# Refining a Nanobody Against a Rossmann-like Domain, One Step at a Time

The target is a putative oxidoreductase/dehydrogenase Rossmann-like domain-containing protein from Actinomycetes, and the sequence shown may be one domain of it.

Target sequence: MAGADASRRPGRLGVGIVGAGRVGAVLGAALRSAGHAVVGVAAVSEASRERAENLLPGVPVLEVPDIIERAELVLLTVPDDALPTLVEGLAQLGVWQAGQLVVHTSGRYGTAVLGPARAAGAIPLAIHPAMTFTGMSLDLGRLPDSMFGITAPSAVLPIAQALVVEMGAEPVVIEE

Starting nanobody, the first template: EVQLVESGGGLVQAGGSLRLSCVASGIDISTIALAWYRQPPGNERDWVATIYRSKTPYADSVKGRFTVSRDNAKNTLYLQMNSLEPEDTATYYCWDFNRGIWGQGTLVTVSS

The predicted pose of the binder on its target:
Amino acid sequence: MAGADASRRPGRLGVGIVGAGRVGAVLGAALRSAGHAVVGVAAVSEASRERAENLLPGVPVLEVPDIIERAELVLLTVPDDALPTLVEGLAQLGVWQAGQLVVHTSGRYGTAVLGPARAAGAIPLAIHPAMTFTGMSLDLGRLPDSMFGITAPSAVLPIAQALVVEMGAEPVVIEE
Amino acid sequence: EVQLVESGGGLVQAGGSLRLSCVASGIDISTIALAWYRQPPGNERDWVATIYRSKTPYADSVKGRFTVSRDNAKNTLYLQMNSLEPEDTATYYCWDFNRGIWGQGTLVTVSS
């Protein structure tokens, strides 16, 4: 019975969602609709837990370091002010992995903010959605009309472009 | 609402000891990753130590002198600082990885 492994399609990833705010929950749902496995979500407020339950049903709520250890793709959708400290702190815990894709959605930063993860061998990507998120399922219907900016090392730009297409949006490469 | 409140700072002579506390409210510290940072006067915040489960990494500059611990019954994170040096002078902050929140800080001044 060789067909039992259909769930292991080439290019499909275990996704960790760090931050179940309006952006993270919607993009996590979009990636799951594209066939990725969402393996964990960080949701600390009652509002974010409710949003995760609605948009990412069945996904376990985990502590951030545990999400990093489980995921092949990490989506960091935390507030801009928290991003540099979190990336560094996770590096100090030793949880970043070589070959791991690490994506942030901050409009304030390029990929340099992910330096501590890159130093551990992770692959840094910045994706900037050019849309307003409500954090509700109707956002998923707006993705086809949206452009997402991408900054990444040149060797991995095709991966970032593919991720944005799988999210349902149109990728636009921008320089840092 | 979740809050982190540091205390235990003060003026101490070089070679002395202090224990800092970070009392959490609105959150159970036994299940989360917490860190100590410090900001020397006129400088950026530097990482000091982290505690999560069995992991307790330290910055090289404090290893062997500082110990991080927690008391789950008191919902309190501690930083025991021994063999203090003037370079340890800073405002010390605790920080929660999941929420990205800081306490207000406690000042430690080490005189020579």

Structures and outcomes alike are computed, not measured: each effect on binding is a judgment drawn from how a structure prediction model scored the interface. Residues are numbered sequentially along each chain shown.

**Step 1.** The first mutations, Phe97Val and Gly100Glu, were made together in CDR3, and as a pair they appear to compromise binding severely. In the template, Phe97 lay against the target's Leu86, Gly89, Leu90 and Leu93, while Gly100 only grazed Ala82. The model gave no reliable placement for the double mutant, so there are no new contacts to compare. Valine offers less greasy surface than phenylalanine, and glutamate brings a charge to a largely nonpolar area; either could be responsible. The template stayed as it was.

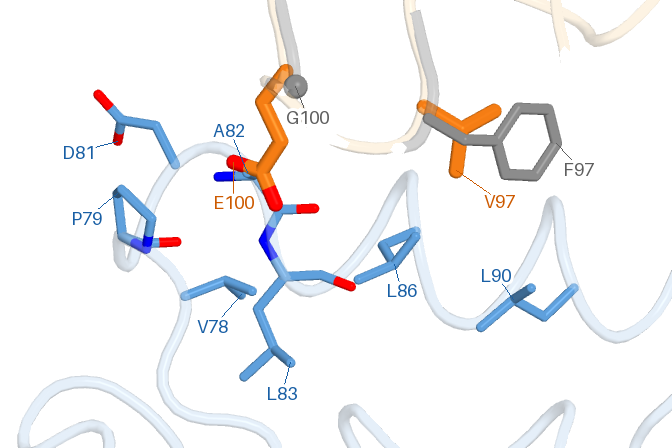
Phe97Val and Gly100Glu laid onto the earlier design's pose, with the old side chains in gray, the new ones in orange and target residues including Ala82, Leu86 and Leu90 in blue. In every panel, a dashed line is a polar contact in that particular model; the text goes by what most predictions agree on, which may be fewer bonds.

**Step 2.** Next came Ala33Pro in CDR1. What it produces, where the target is concerned, is predicted to be much tighter binding. Ala33 had touched only the target's Pro65; Pro33 reached both Pro65 and Glu63. Nearby, the binder's Tyr37 gained hydrogen bonds to the backbone of Thr85 and Gly89, though Phe97 lost its contact with Leu86 and Asn98 its contact with Val44. A likely reason is that proline adds a little nonpolar surface without demanding much room. The mutation was carried forward into the template.

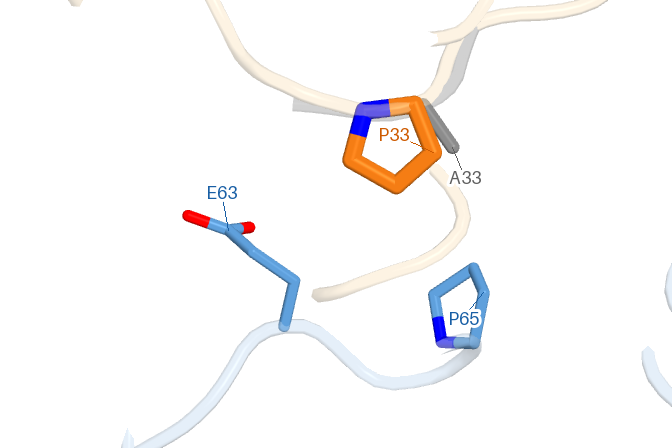
Ala33Pro beside the target's Glu63 and Pro65.

**Step 3.** Phe33 then replaced Pro33, and Pro33Phe is predicted to render the binder far less potent at binding the target. The new ring did find nonpolar company, touching Pro65, Gly89, Leu90 and Leu93, but contact with Glu63 disappeared. Tyr37 lost both of its hydrogen bonds to the target's backbone, and Trp95 came away from Ala82. A new hydrogen bond from Trp47 to Gln92 did not make up for this. The side chain was probably too bulky for its neighbors to keep their places. Pro33 was retained.

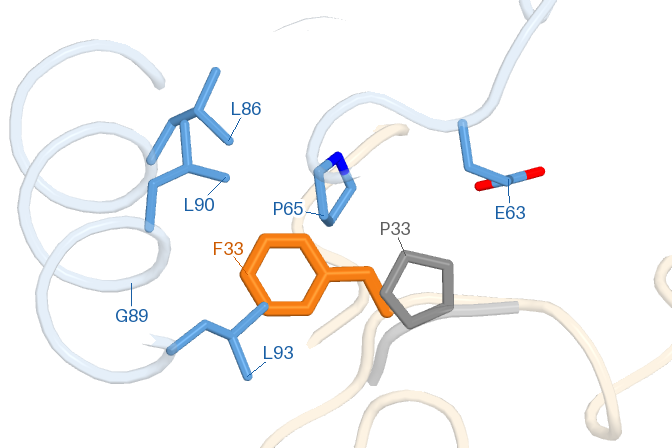
Pro33Phe, shown with target residues Glu63, Pro65, Gly89, Leu90 and Leu93.

**Step 4.** Two CDR3 mutations, Asn98Arg and Gly100Val, were tried together. Following them, the complex with the target is predicted to be much less stable. The side chain of Asn98 had formed hydrogen bonds to Glu63 and to the backbone of Val64, while Gly100 sat at the fringe of Ala82. No trustworthy arrangement emerged for the pair. Arginine's positive charge might have been expected to suit Glu63, but it is much larger than asparagine and may not fit the same spot. The share owed to Val100 is unknown, and neither mutation was kept.

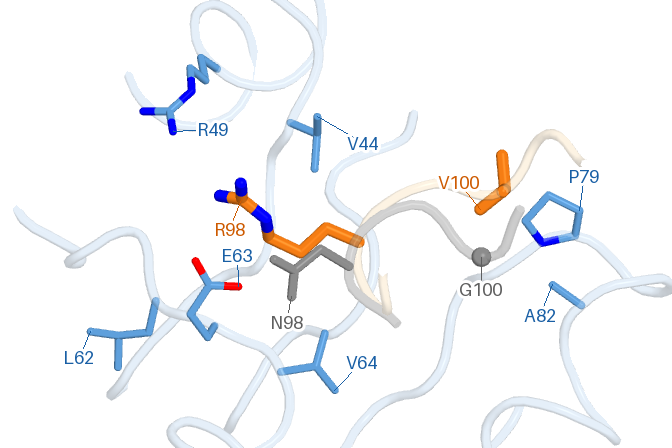
Asn98Arg and Gly100Val near the target's Arg49, Glu63, Val64 and Ala82.

**Step 5.** Pro33Glu in CDR1 was paired with Lys55Arg in CDR2. With both in place, the binder is predicted to fall far short of the template. Pro33 had rested against Glu63 and Pro65, and Lys55 was only lightly in touch with Glu69 and Leu93. Again the model could not place the variant with confidence. Lys55Arg preserves the positive charge, whereas Pro33Glu sets a negative charge near the target's own Glu63, where repulsion is plausible. Still, the two effects cannot be separated. The template was unchanged.

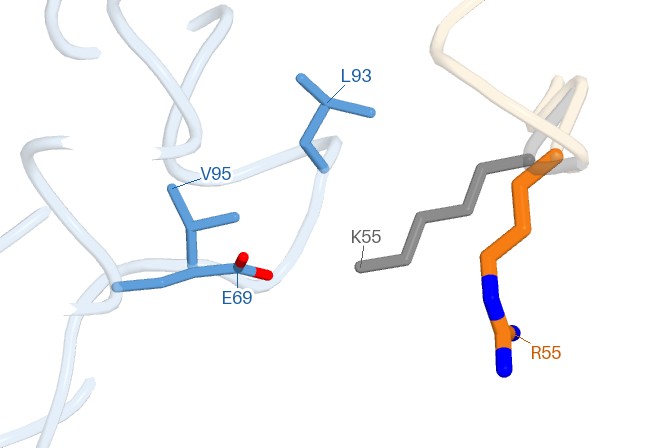
Lys55Arg laid onto the earlier design's pose, near the target's Glu69, Leu93 and Val95.

**Step 6.** Position 100 was revisited alone with Gly100Phe, which appears to boost binding by a clear margin. Glycine, having no side chain, had done little more than brush Ala82. Phe100 instead lay against Val18, Val78 and Leu86 of the target. All three are nonpolar, so the gain probably reflects a greasy aromatic ring covering a greasy patch that had been left open. Phe100 joined the template.

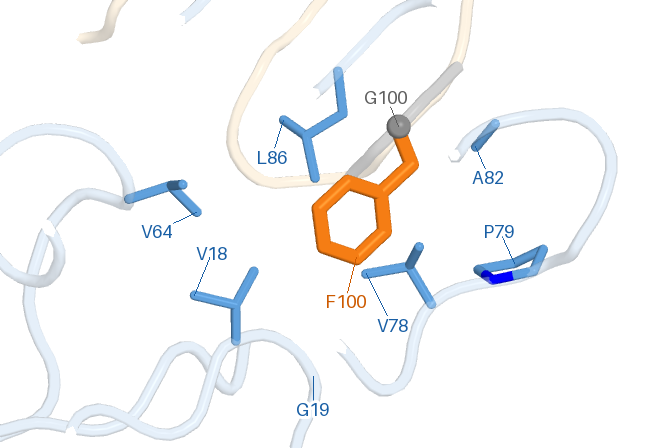
Gly100Phe among target residues Val18, Val78, Ala82 and Leu86.

**Step 7.** Phe97Leu and Phe100Ser were introduced together, exchanging both CDR3 phenylalanines. What the pair produces, where the target is concerned, is predicted to be clearly tighter binding. Phe97 had been touching Gly89 and Leu90; Leu97 met Val64, Pro65, Leu86, Gly89 and Leu90. Ser100, by contrast, gave up the contacts with Val18, Val78 and Leu86 and merely skimmed Ala82. Tyr37's two backbone hydrogen bonds were lost as well, while Tyr52 gained contact with Leu93. The broader nonpolar contact at position 97 may have outweighed the losses, but the two mutations were never tested apart. Both were carried forward.

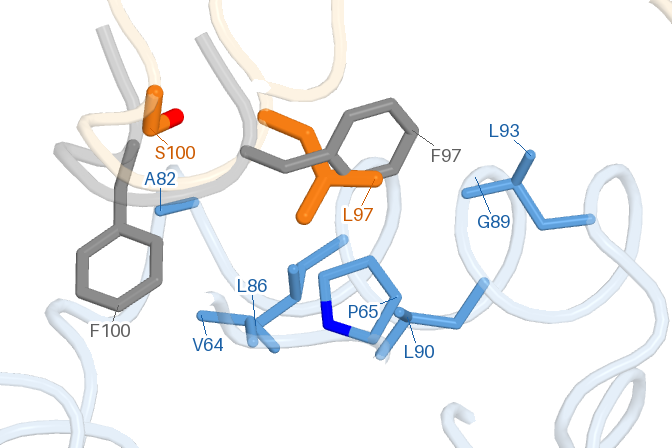
Phe97Leu and Phe100Ser, with target residues Val64, Pro65, Ala82, Leu86 and Leu90.

**Step 8.** Tyr52Ala cut back a large CDR2 side chain, and it is predicted to render the binder far less potent at binding the target. Tyr52 had touched Glu63, Pro65, Asp66 and Leu93, and had a hydrogen bond to Asp66. Ala52 kept only Leu93. Lys55 also lost its salt bridge with Glu69 and its contact with Leu93. Alanine has neither the aromatic ring nor the hydroxyl group of tyrosine, which plausibly explains the loss of both kinds of contact. Tyr52 stayed.

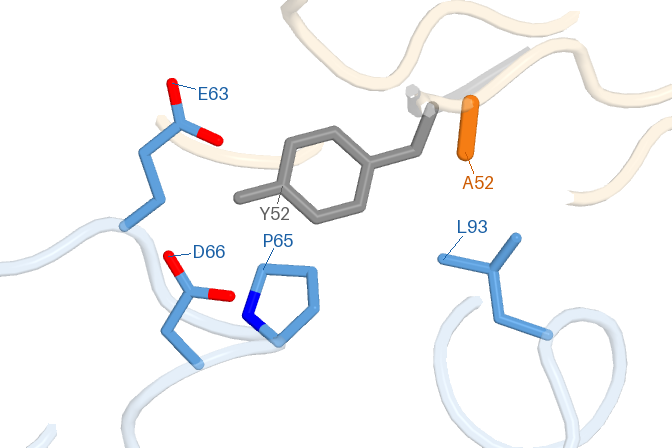
Tyr52Ala beside the target's Glu63, Pro65, Asp66 and Leu93.

**Step 9.** Arg99Asn changed a charged CDR3 residue to a smaller neutral one. Following it, the complex with the target is predicted to be less stable, by a plain but not drastic margin. Both side chains touched Val44, and the mutation removed a positive charge from the vicinity of the target's Arg49, which on charge alone should have helped. Elsewhere, Tyr52 lost Glu63 and Asp66, and Asn98 exchanged contact with Val64 for contact with Glu63. Those shifts fit the outcome, but why this mutation would cause them is unclear. Arg99 was kept.

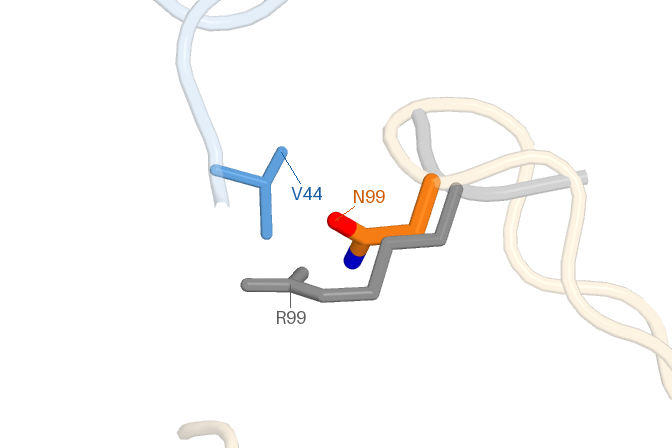
Arg99Asn at the target's Val44.

**Step 10.** Leu97Ile swapped one nonpolar side chain for another of the same size. With it in place, the binder is predicted to underperform the template by a wide margin. Leu97 had been in contact with Val64, Pro65, Leu86, Gly89 and Leu90; Ile97 just reached Leu86 and Leu93. Trp95 lost Leu86 too, though Pro57 picked up Gln92. Since size and greasiness were matched, shape is the likely culprit: isoleucine branches closer to the backbone than leucine does. Leu97 remained.

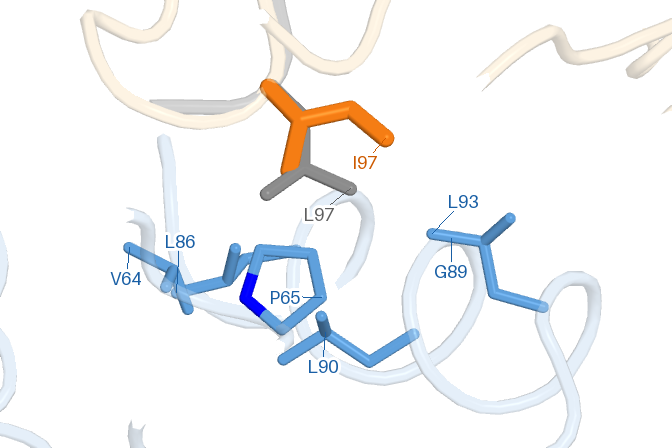
Leu97Ile among target residues Val64, Pro65, Leu86, Leu90 and Leu93.

**Step 11.** Thr50Ser removed a single methyl group in CDR2, and it appears to be neutral for binding. Thr50 had rested against Leu93, while Ser50 made only light contact with Leu93 and Gln92. Trp95 gained contact with Gly89. Both residues are small and carry a hydroxyl group, so a small effect is unsurprising. With no predicted advantage, the mutation was not carried forward.

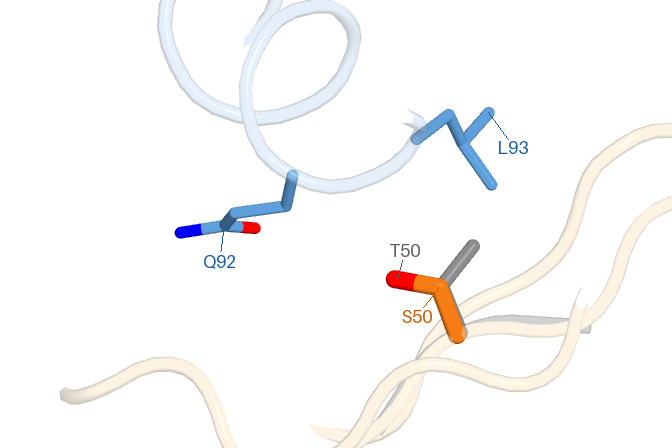
Thr50Ser near the target's Gln92 and Leu93.

**Step 12.** Ser30Gly was made in CDR1. What it produces, where the target is concerned, is predicted to be essentially unaltered binding. Neither Ser30 nor Gly30 had any lasting contact with the target, so removing this small side chain took nothing away from the interface. The template kept Ser30.

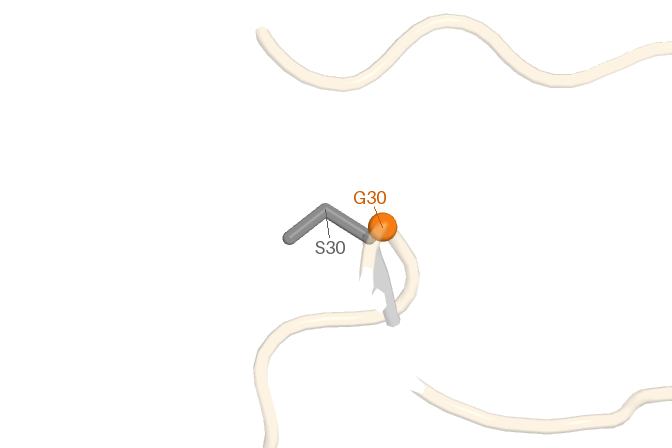
Ser30Gly, with no target residue close enough to be drawn.

**Step 13.** Arg53Thr in CDR2 and Trp95Ser in CDR3 were combined, and together they are predicted to render the binder far less potent at binding the target. Arg53 had formed a salt bridge with Asp66, and Trp95 had covered Thr85 and Leu86. The model offered no dependable pose for the double mutant. Threonine cannot supply the lost charge, nor serine the lost aromatic surface, but this pair does not show which loss mattered more. Both original residues were retained.

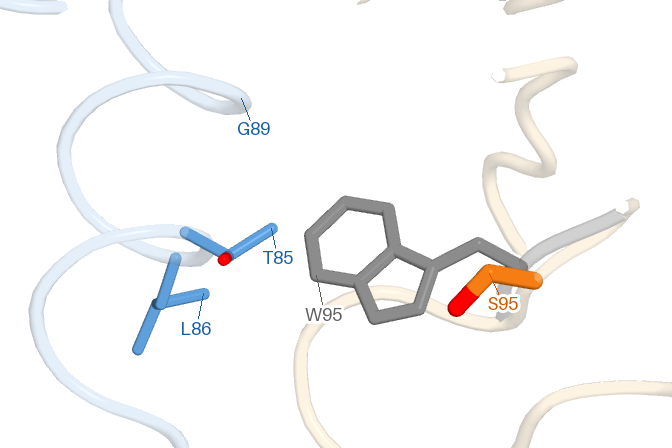
Trp95Ser laid onto the earlier design's pose, near the target's Thr85, Leu86 and Gly89.

**Step 14.** Leu97Arg put a long, charged side chain at the center of CDR3's nonpolar contact. Following it, the complex with the target is predicted to be much less stable. Leu97 had touched Val64, Pro65, Leu86, Gly89 and Leu90, and no confident replacement for those contacts was modelled. A positive charge is poorly suited to such greasy surroundings, which is the probable reason. The mutation was dropped.

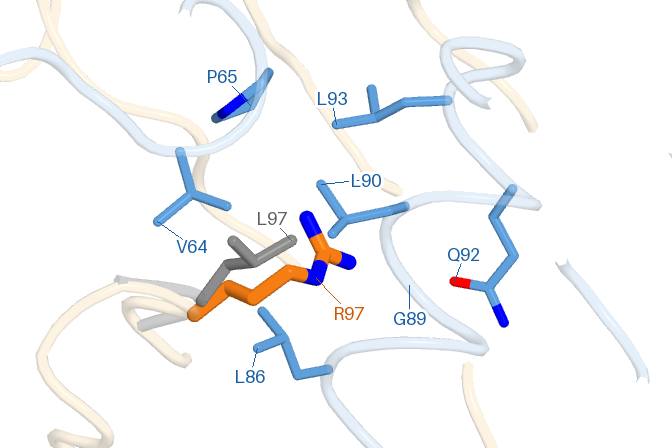
Leu97Arg beside target residues Val64, Pro65, Leu86, Leu90 and Leu93.

**Step 15.** Leu97Val kept the position nonpolar but made the side chain smaller. With it in place, the binder is predicted to trail the template by a wide margin. The same five target contacts were at stake, and the variant's pose was too uncertain to show what became of them. Valine is shorter than leucine and probably cannot cover the same surface. Leu97 stayed.

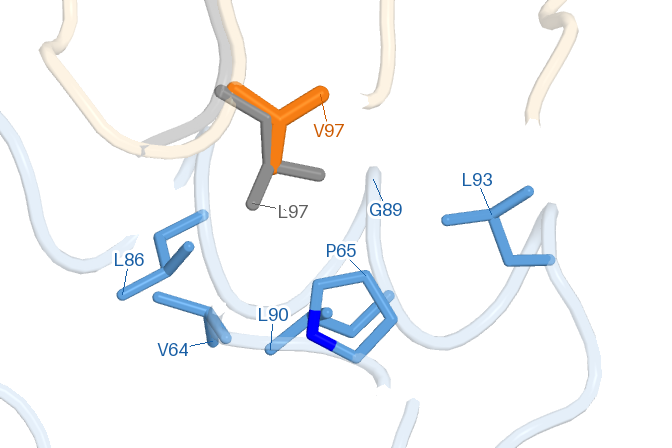
Leu97Val beside the target's Val64, Pro65, Leu86, Gly89 and Leu90.

**Step 16.** Trp95Gln tested position 95 by itself, and it appears to compromise binding severely. Trp95 had covered Thr85 and Leu86, whereas Gln95 only just met Thr85. The disturbance spread: Tyr37 lost Thr85, and Leu97 lost Val64 and Pro65. Glutamine is polar and lacks tryptophan's broad aromatic surface, a likely reason for the decline. Trp95 was kept.

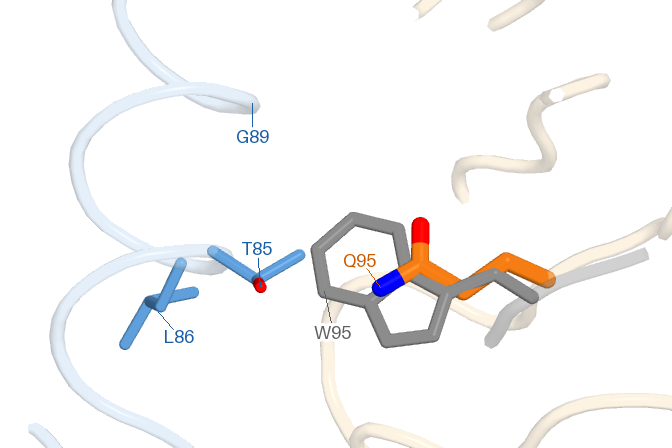
Trp95Gln near the target's Thr85, Leu86 and Gly89.

The overall best was therefore the template set at step 7, which carries Ala33Pro, Phe97Leu and Gly100Ser relative to the start. It is predicted to bind far better than the starting nanobody.

Final nanobody: EVQLVESGGGLVQAGGSLRLSCVASGIDISTIPLAWYRQPPGNERDWVATIYRSKTPYADSVKGRFTVSRDNAKNTLYLQMNSLEPEDTATYYCWDLNRSIWGQGTLVTVSS

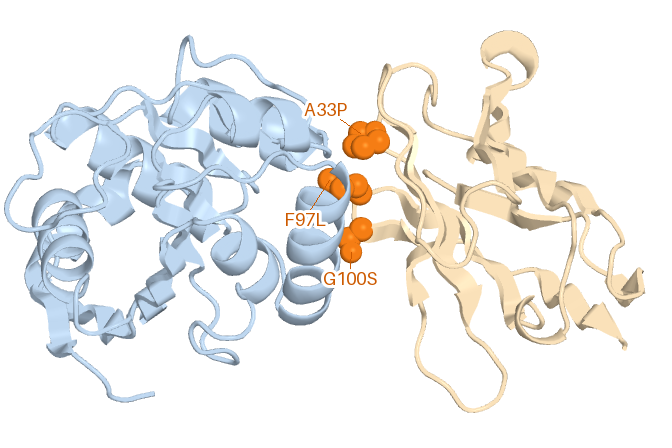
The whole final complex, with the target in pale blue, the binder in pale orange and the side chains that differ from the start as orange spheres.

## What this target wants from a binder

The predictions favor a nonpolar CDR3 core facing the target's Val64, Pro65, Leu86, Gly89 and Leu90. Position 97 is the most exacting: leucine was preferred, and isoleucine, valine and arginine each fared far worse on their own. Phenylalanine served in earlier templates. Position 95 calls for tryptophan, whose broad aromatic surface glutamine could not replace.

Around that core, the predictions favor polar and charged partners for the target's acidic residues. Tyr52 combines ring contacts with a hydrogen bond to Asp66, and trimming it to alanine was costly. Arg53 and Lys55 form salt bridges with Asp66 and Glu69, but neither was tested alone. Asn98 pairs with Glu63 and the backbone of Val64; arginine there failed only alongside Val100, so the case for asparagine is suggestive.

Position 33 favors compact, nonpolar proline. Phenylalanine was much worse, and glutamate failed in a pair, so bulk is best avoided there and negative charge is doubtful. Arg99 was preferred to asparagine despite the nearby Arg49, for reasons the contacts leave open. Position 100 accepted phenylalanine and, together with Leu97, serine; valine and glutamate failed only in company. Positions 30 and 50 tolerated small changes, so they look like the safest places to vary.